# Reading a minibinder's interface with a DUF892 family protein

The target is a DUF892 family protein from an unclassified Sphingomonas, and the sequence shown may be one domain of it.

Target: MTDDRDVPGDAHPTDKVVPFCRRRHAMGALDLAQLLAGHAELRMLCDRLERCADALPTMPSYAENRAIRTRLSQSIDRDAHGRDPLLDAMFGREPQQPLTTALLAHIRARHAVDAANAQDLIDALDPSPDEQDRFPPEMLGYMLRGVFDGCRRSMDFTELAILTLCDRRLNEQARGLLIASLERNVPA

Starting minibinder: MTDKSKAEDLLEFFKKKGEEEPISIILFLFDKGLSFDDIYSFVNKNGFEKVESEYKAWLKERA

Folding the sequences together gives this model.
């Protein structure tokens, strides 16, 4: 029997003498803070998209249009380089549970839909000289709302899923950050 | 009403359902297209018993 099941690059080989460091130790405030920082940035983008949609038929300025397209493109590029490593760390250690697998598949499916909608919106806002598909303001409004509503629901789903399923692995600080993120997403 | 957070109320409800049921309930809630605020408003207006009843109806439709 050999020990070739170890995956190089994912683990700290020197941690093998401290088994409790390898338990489903709290996915600590640091891990979750990284996820929630990304969500906060995306929620700010969603707020910008909502303001853009609310201002129609007044179109966004050139500068705002470019800022929105840049932020959307950055969001798509992050997803294109694979899944969020933090989600893999949180859920990937329990791939044998069918409901956890279904949950992760749902999160990934939502990310794919959000990315596709974001790309469509980028294309609709593109001011290229060969532009042939200037959208009526009403149609652009539907596209904008589809993106920010979809992304907000996807973030809410992910955060609530983590709170519910990873509760035992969340230390008190991490749980507090997650609750604050969920509730700041809600009008008072 | 207490000062308890909305998310903590939902977590307490899910914990009473055990380990597996919460995933299915969460999937149901977001299949309805609800944001977190919409979920909380629905629960606050209708009670958790209504959530469970709607969830069971949703399960039947998926079967």
């Amino acid at each position: 029997m050999t020990d070739d099941r170890d995956v190089p690059g994912d683990a700290h080989p020197t941690d093998k003498v401290v088994p409790f460091c390898r338990r489903r130790h709290a996915m600590g405030a640091l891990d979750l803070a990284q996820l929630l920082a990304g969500h906060a940035e995306l929620r700010m983008l969603c707020d910008r998209l909502e303001r853009c949609a609310d201002a129609l038929p007044t179109m966004p300025s050139y500068a705002e249009n470019r800022a929105i397209r840049t932020r959307l493109s950055q969001s798509i590029d992050r997803d294109a380089h694979g899944r969020d490593p933090l989600l893999d760390a949180m859920f990937g250690r329990e791939p044998q549970q069918p409901l956890t697998t279904a949950l992760l598949a749902h999160i990934r499916a939502r990310h794919a839909v959000d990315a596709a909608n974001a790309q469509d919106l980028i294309d609709a806002l593109d001011p290229s000289p060969d532009e042939q598909d200037r959208f009526p303001p009403e149609m652009l409004g539907y596209m904008l709302r589809g993106v920010f509503d979809g992304c907000r629901r996807s973030m809410d789903f992910t955060e609530l899923a983590i709170l519910t399923l990873c509760d035992r692995r969340l230390n008190e600080q991490a749980r507090g950050l997650l609750i604050a993120s969920l509730e700041r997403n809600v009008p008072a | 009403m207490t000062d308890k957070s909305k998310a903590e109320d939902l977590l307490e409800f899910f914990k009473k359902k055990g380990e597996e049921e919460p995933i299915s309930i969460i999937l149901f809630l977001f299949d309805k297209g609800l944001s977190f605020d919409d979920i909380y408003s629905f629960v606050n207006k209708n009670g958790f018993e209504k959530v469970e009843s709607e969830y069971k109806a949703w399960l039947k439709e998926r079967a």

All structures here are computed, and whether a swap strengthens, weakens or maintains binding is likewise decided by calculation, with nothing measured. The binder has 63 residues, so every higher residue number belongs to the target.

The starting design sets three helices against a helical surface. Helix 1 and the loop before it run along target residues L163, T164, D167, I179 and E183. Helix 2 lies against L99, H106, D156, F157, T164 and L165, while F36 of helix 3 rests on D156, L182 and E183. Each candidate is built from, and compared with, the best design so far, called the baseline.

## Helix 2 beside H106

The first candidate carries L27A, and predicted affinity rises sharply. Leucine lay against target H106 and F157. Alanine keeps both contacts and adds a backbone hydrogen bond with R110, which suggests that a smaller side chain lets the helix settle more closely. Elsewhere, binder L10 gains L160 and L11 gains T164, while I23 loses L99 and L165. This candidate becomes the baseline.

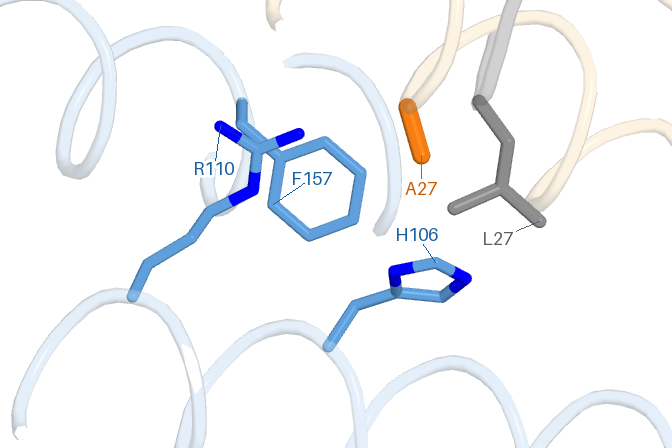
L27A beside target H106, R110 and F157, with the old side chain gray, the new one orange and target residues blue. The close-ups each come from a single predicted structure, whose polar contacts are dashed; some don't hold up in repeat predictions, and the text doesn't count them.

## Helix 3 and the start of helix 1

With S35K/D37Y, the modelled interaction gets much weaker. S35, in the loop before helix 3, only grazed target D156, and D37 only brushed N185 and V186. The candidate has no reliable placement on the target. Larger side chains may crowd this edge, but such faint contacts explain little.

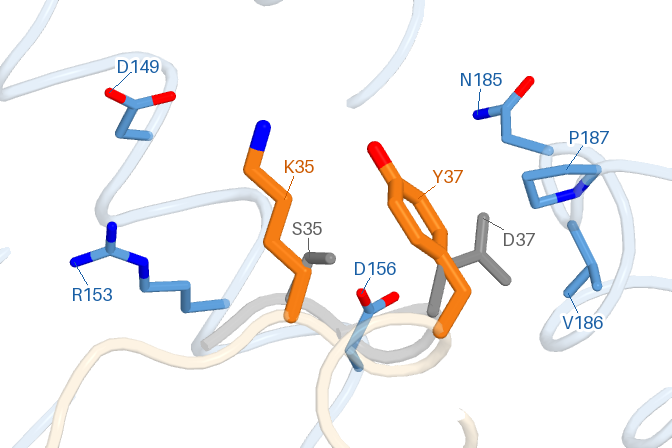
S35K and D37Y with target D149, R153, D156, N185, V186 and P187.

A7I/F36S gives a far lower predicted affinity. A7, in helix 1, touched target I179 and made a backbone hydrogen bond with E183. F36 spread its ring across D156, L160, L182 and E183, a surface that serine is too small to cover. The complex is now uncertain, and this pair cannot show which swap is responsible.

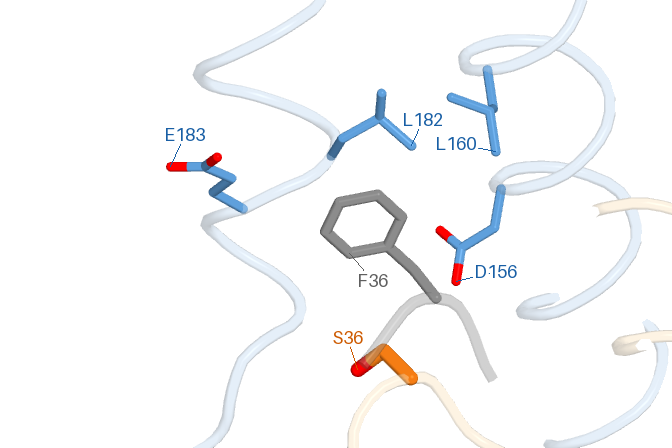
F36S, laid onto the baseline's pose, with target D156, L160, L182 and E183.

For A7I alone, predicted affinity falls steeply. Isoleucine touches target I179 and E183, but the hydrogen bonds to E183 from binder positions 5, 6 and 7 all disappear, and E8 leaves I179. The branched side chain probably holds the start of the helix away from E183. Since this swap is costly by itself, the previous candidate says little about F36S.

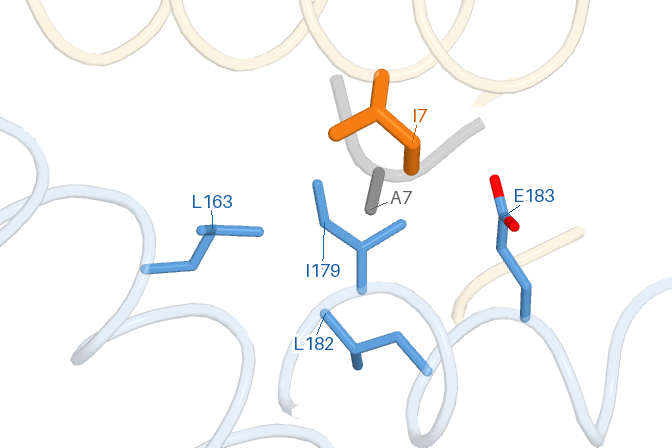
A7I among target L163, I179, L182 and E183.

The next candidate, A27R/F36K, makes the modelled interaction far weaker and leaves its geometry unresolved. Arginine puts a long, positive side chain where alanine fitted beside target H106, F157 and the positive R110. Lysine replaces the ring that covered L160 and L182. Either could be responsible.

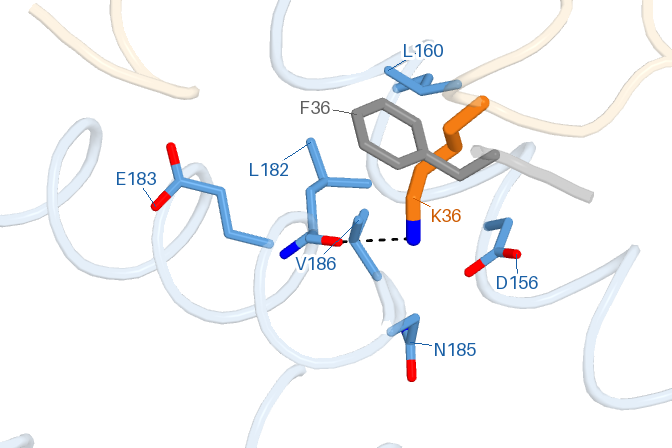
F36K with target D156, L160, L182, E183, N185 and V186.

Predicted affinity is much lower with S5A/K6H, and no dependable complex emerges. Both binder residues hydrogen-bonded to target E183, K6 through the backbone. Alanine lacks serine's hydroxyl, and histidine gives up most of lysine's positive charge near that acidic residue. Both are plausible costs, though neither is isolated.

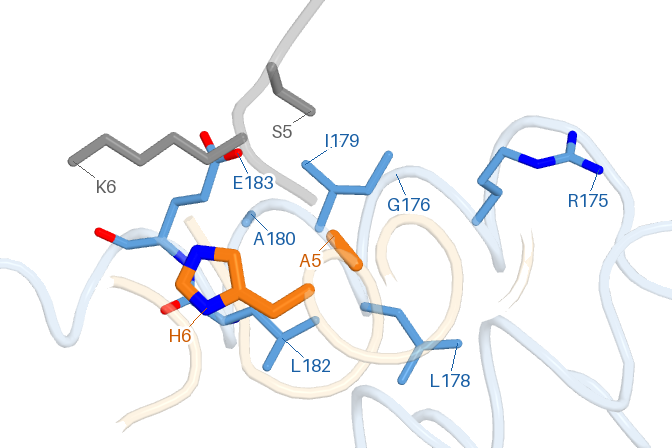
S5A and K6H, laid onto the baseline's pose, near target I179, A180, L182 and E183.

## The hydrophobic contacts of helices 2 and 3

I23V/F36A lowers predicted affinity greatly. I23, in helix 2, sat among target A102, L103, H106, F157 and A161, while F36 covered L160 and L182. Both swaps remove nonpolar surface, and the binder can no longer be placed with confidence.

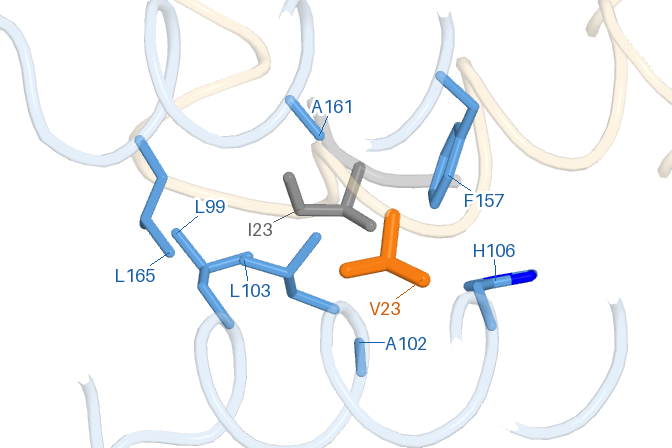
I23V, laid onto the baseline's pose, with target L99, A102, L103, H106, F157, A161 and L165.

When I23V is the only swap, the modelled interaction again gets much weaker, with no trustworthy arrangement. Valine is just one carbon smaller, so this largely hydrophobic pocket seems to need isoleucine's full reach. The cost of F36A itself remains unknown.

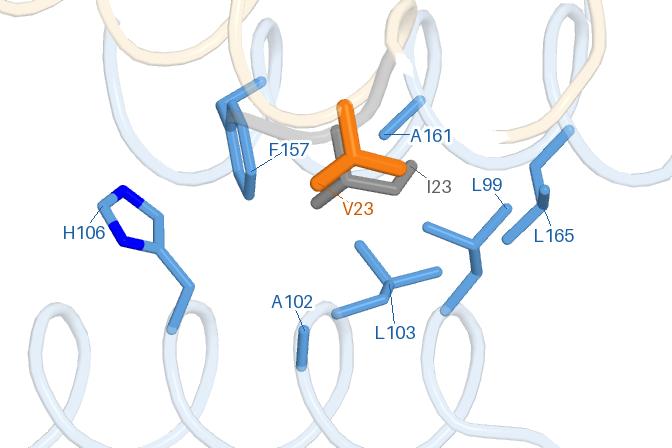
I23V beside target L99, A102, L103, H106, F157, A161 and L165.

## Around the rim

L10F/D31E brings a large fall in predicted affinity. Binder L10, in helix 1, touched target L160, and D31, in helix 2, formed a salt bridge with R110. Each swap keeps the general chemistry but adds size, which may spoil the fit. With the placement uncertain, the new contacts cannot be read.

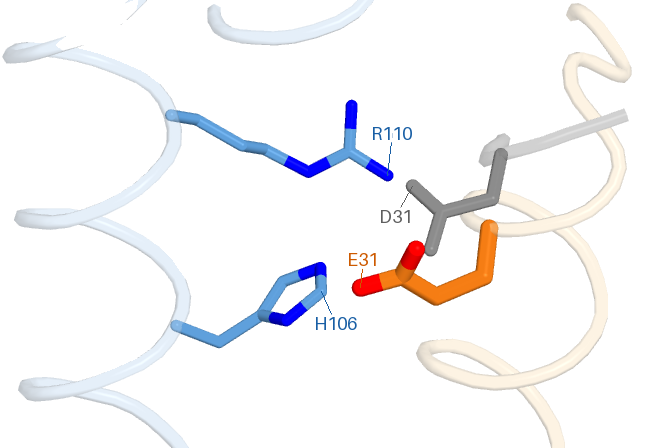
D31E near target H106 and R110.

For D3S/D38E, predicted affinity is higher. Neither position 3, in the opening loop, nor position 38, in helix 3, touches the target consistently before or after, so contacts do not explain the gain. Glutamate generally suits helices better than aspartate, but an effect on the binder's own fold is only a guess. Both swaps join the baseline.

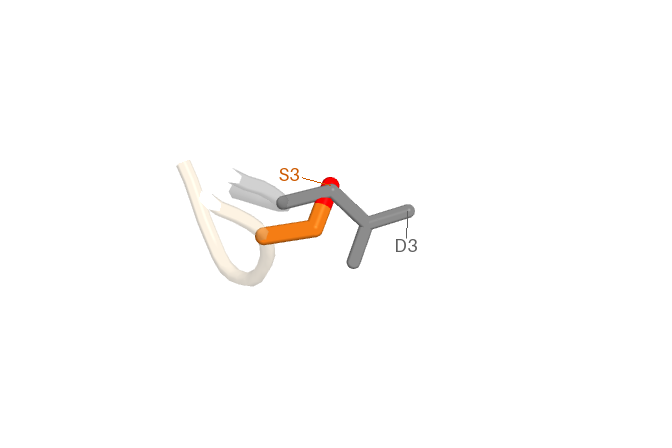
D3S, with no target residue close enough to be drawn.

With K6R/P22V, predicted affinity drops a long way. Arginine keeps the backbone hydrogen bond with target E183 and adds contact with V186. Valine, in helix 2, touches L165 where proline touched L99. Meanwhile binder E8 loses its salt bridge with R175, and L11 leaves L163 and D167. The binder appears to shift, trading helix 1 contacts for others.

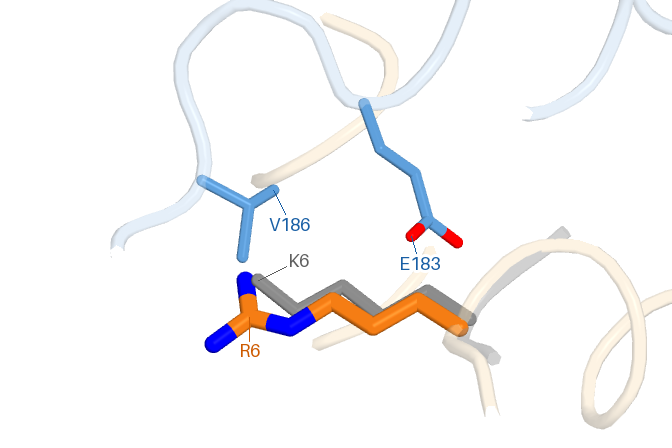
K6R beside target E183 and V186.

## The faces of helices 1 and 2

S3D/A27L restores two starting residues, and the modelled interaction gets far weaker. Position 3 still makes no lasting contact. Leucine 27 reaches target A102, L103 and H106 but gives up F157 and the hydrogen bond with R110, and binder L10 loses L160. Although the swaps come together, the result agrees with the earlier preference for alanine at 27.

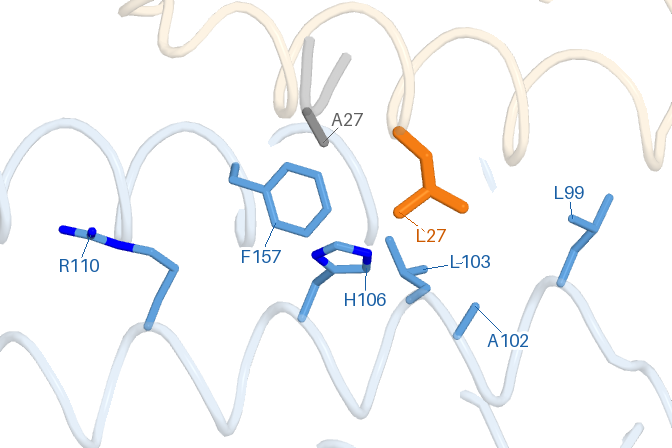
A27L among target L99, A102, L103, H106, R110 and F157.

Predicted affinity rises with L11V/F30E. Valine keeps leucine's contacts with target L163, T164 and D167. F30 lay against R153, D156, F157 and L160, whereas glutamate forms salt bridges with R110 and R153, hydrogen-bonds to H106 and still touches F157. An acid suits this basic patch and may explain the gain, though neither swap is tested alone. Binder A27 and D31 lose their bonds to R110, and I23 trades F157 for L99. Both swaps carry forward.

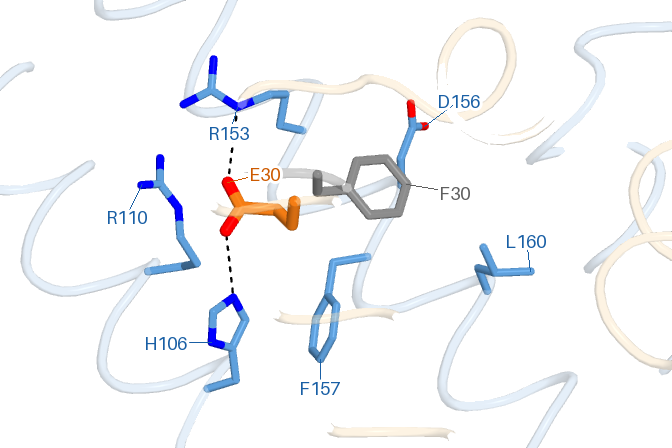
F30E with target H106, R110, R153, D156, F157 and L160.

S5E/K15Q yields a much weaker modelled interaction, with no credible placement. Glutamate brings a negative charge to where S5 hydrogen-bonded with the negative target E183. Glutamine cannot keep the salt bridge that K15, in helix 1, made with D167. Repulsion, lost attraction or both could account for the result.

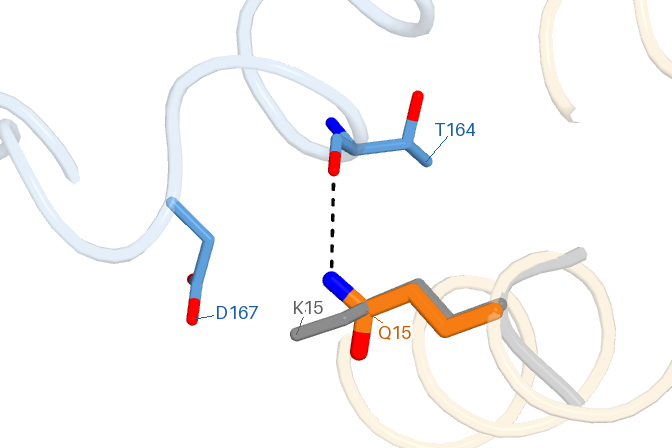
K15Q near target T164 and D167.

I23V is tried on the current baseline, and predicted affinity is far lower. Isoleucine contacted target L99, A102, L103 and A161, but valine touches only L165. Binder A27 also loses F157, and E30 loses its salt bridge with R153. An underfilled pocket may unsettle neighbouring parts of helix 2.

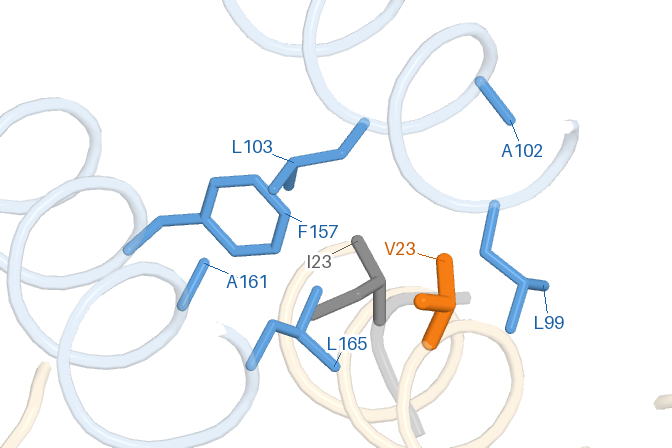
I23V with target L99, A102, L103, F157, A161 and L165.

## The whole interface

The best design carries D3S/L11V/L27A/F30E/D38E. Its predicted affinity is far higher than the starting design's, and its interface is modelled with confidence.

Final design: MTSKSKAEDLVEFFKKKGEEEPISIIAFLEDKGLSFDEIYSFVNKNGFEKVESEYKAWLKERA

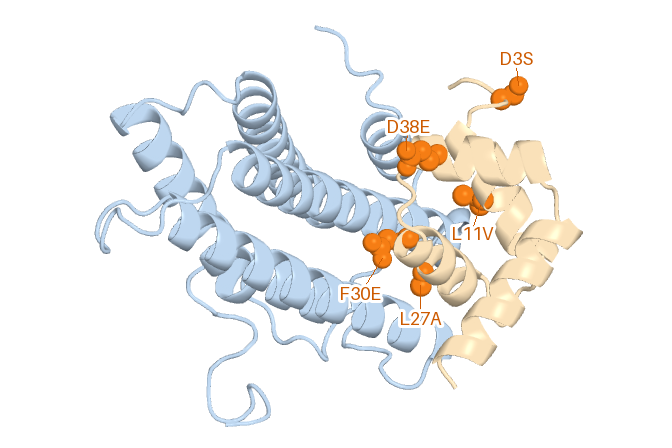
The final complex, with the target pale blue, the binder pale orange and side chains that differ from the start as orange spheres.

The predictions favor closely sized side chains, most clearly where single swaps test them. These are isoleucine at 23 among target L99, A102, L103 and A161, alanine at 27 against H106 and F157, and alanine at 7 beside I179 and E183. Valine at 23, leucine at 27 and isoleucine at 7 are best avoided.

With less certainty, they favor an acid at binder position 30 between target R110 and R153, serine at 5 for E183, and lysine at 15 for D167. Binder L10, V11, P22 and I26 supply further nonpolar contact, and E8 pairs with R175. Keeping F36 over L160 and L182 is prudent, although it is never changed alone. Paired swaps also caution against an acid facing E183, a positive charge beside R110, and added bulk at positions 35 and 37.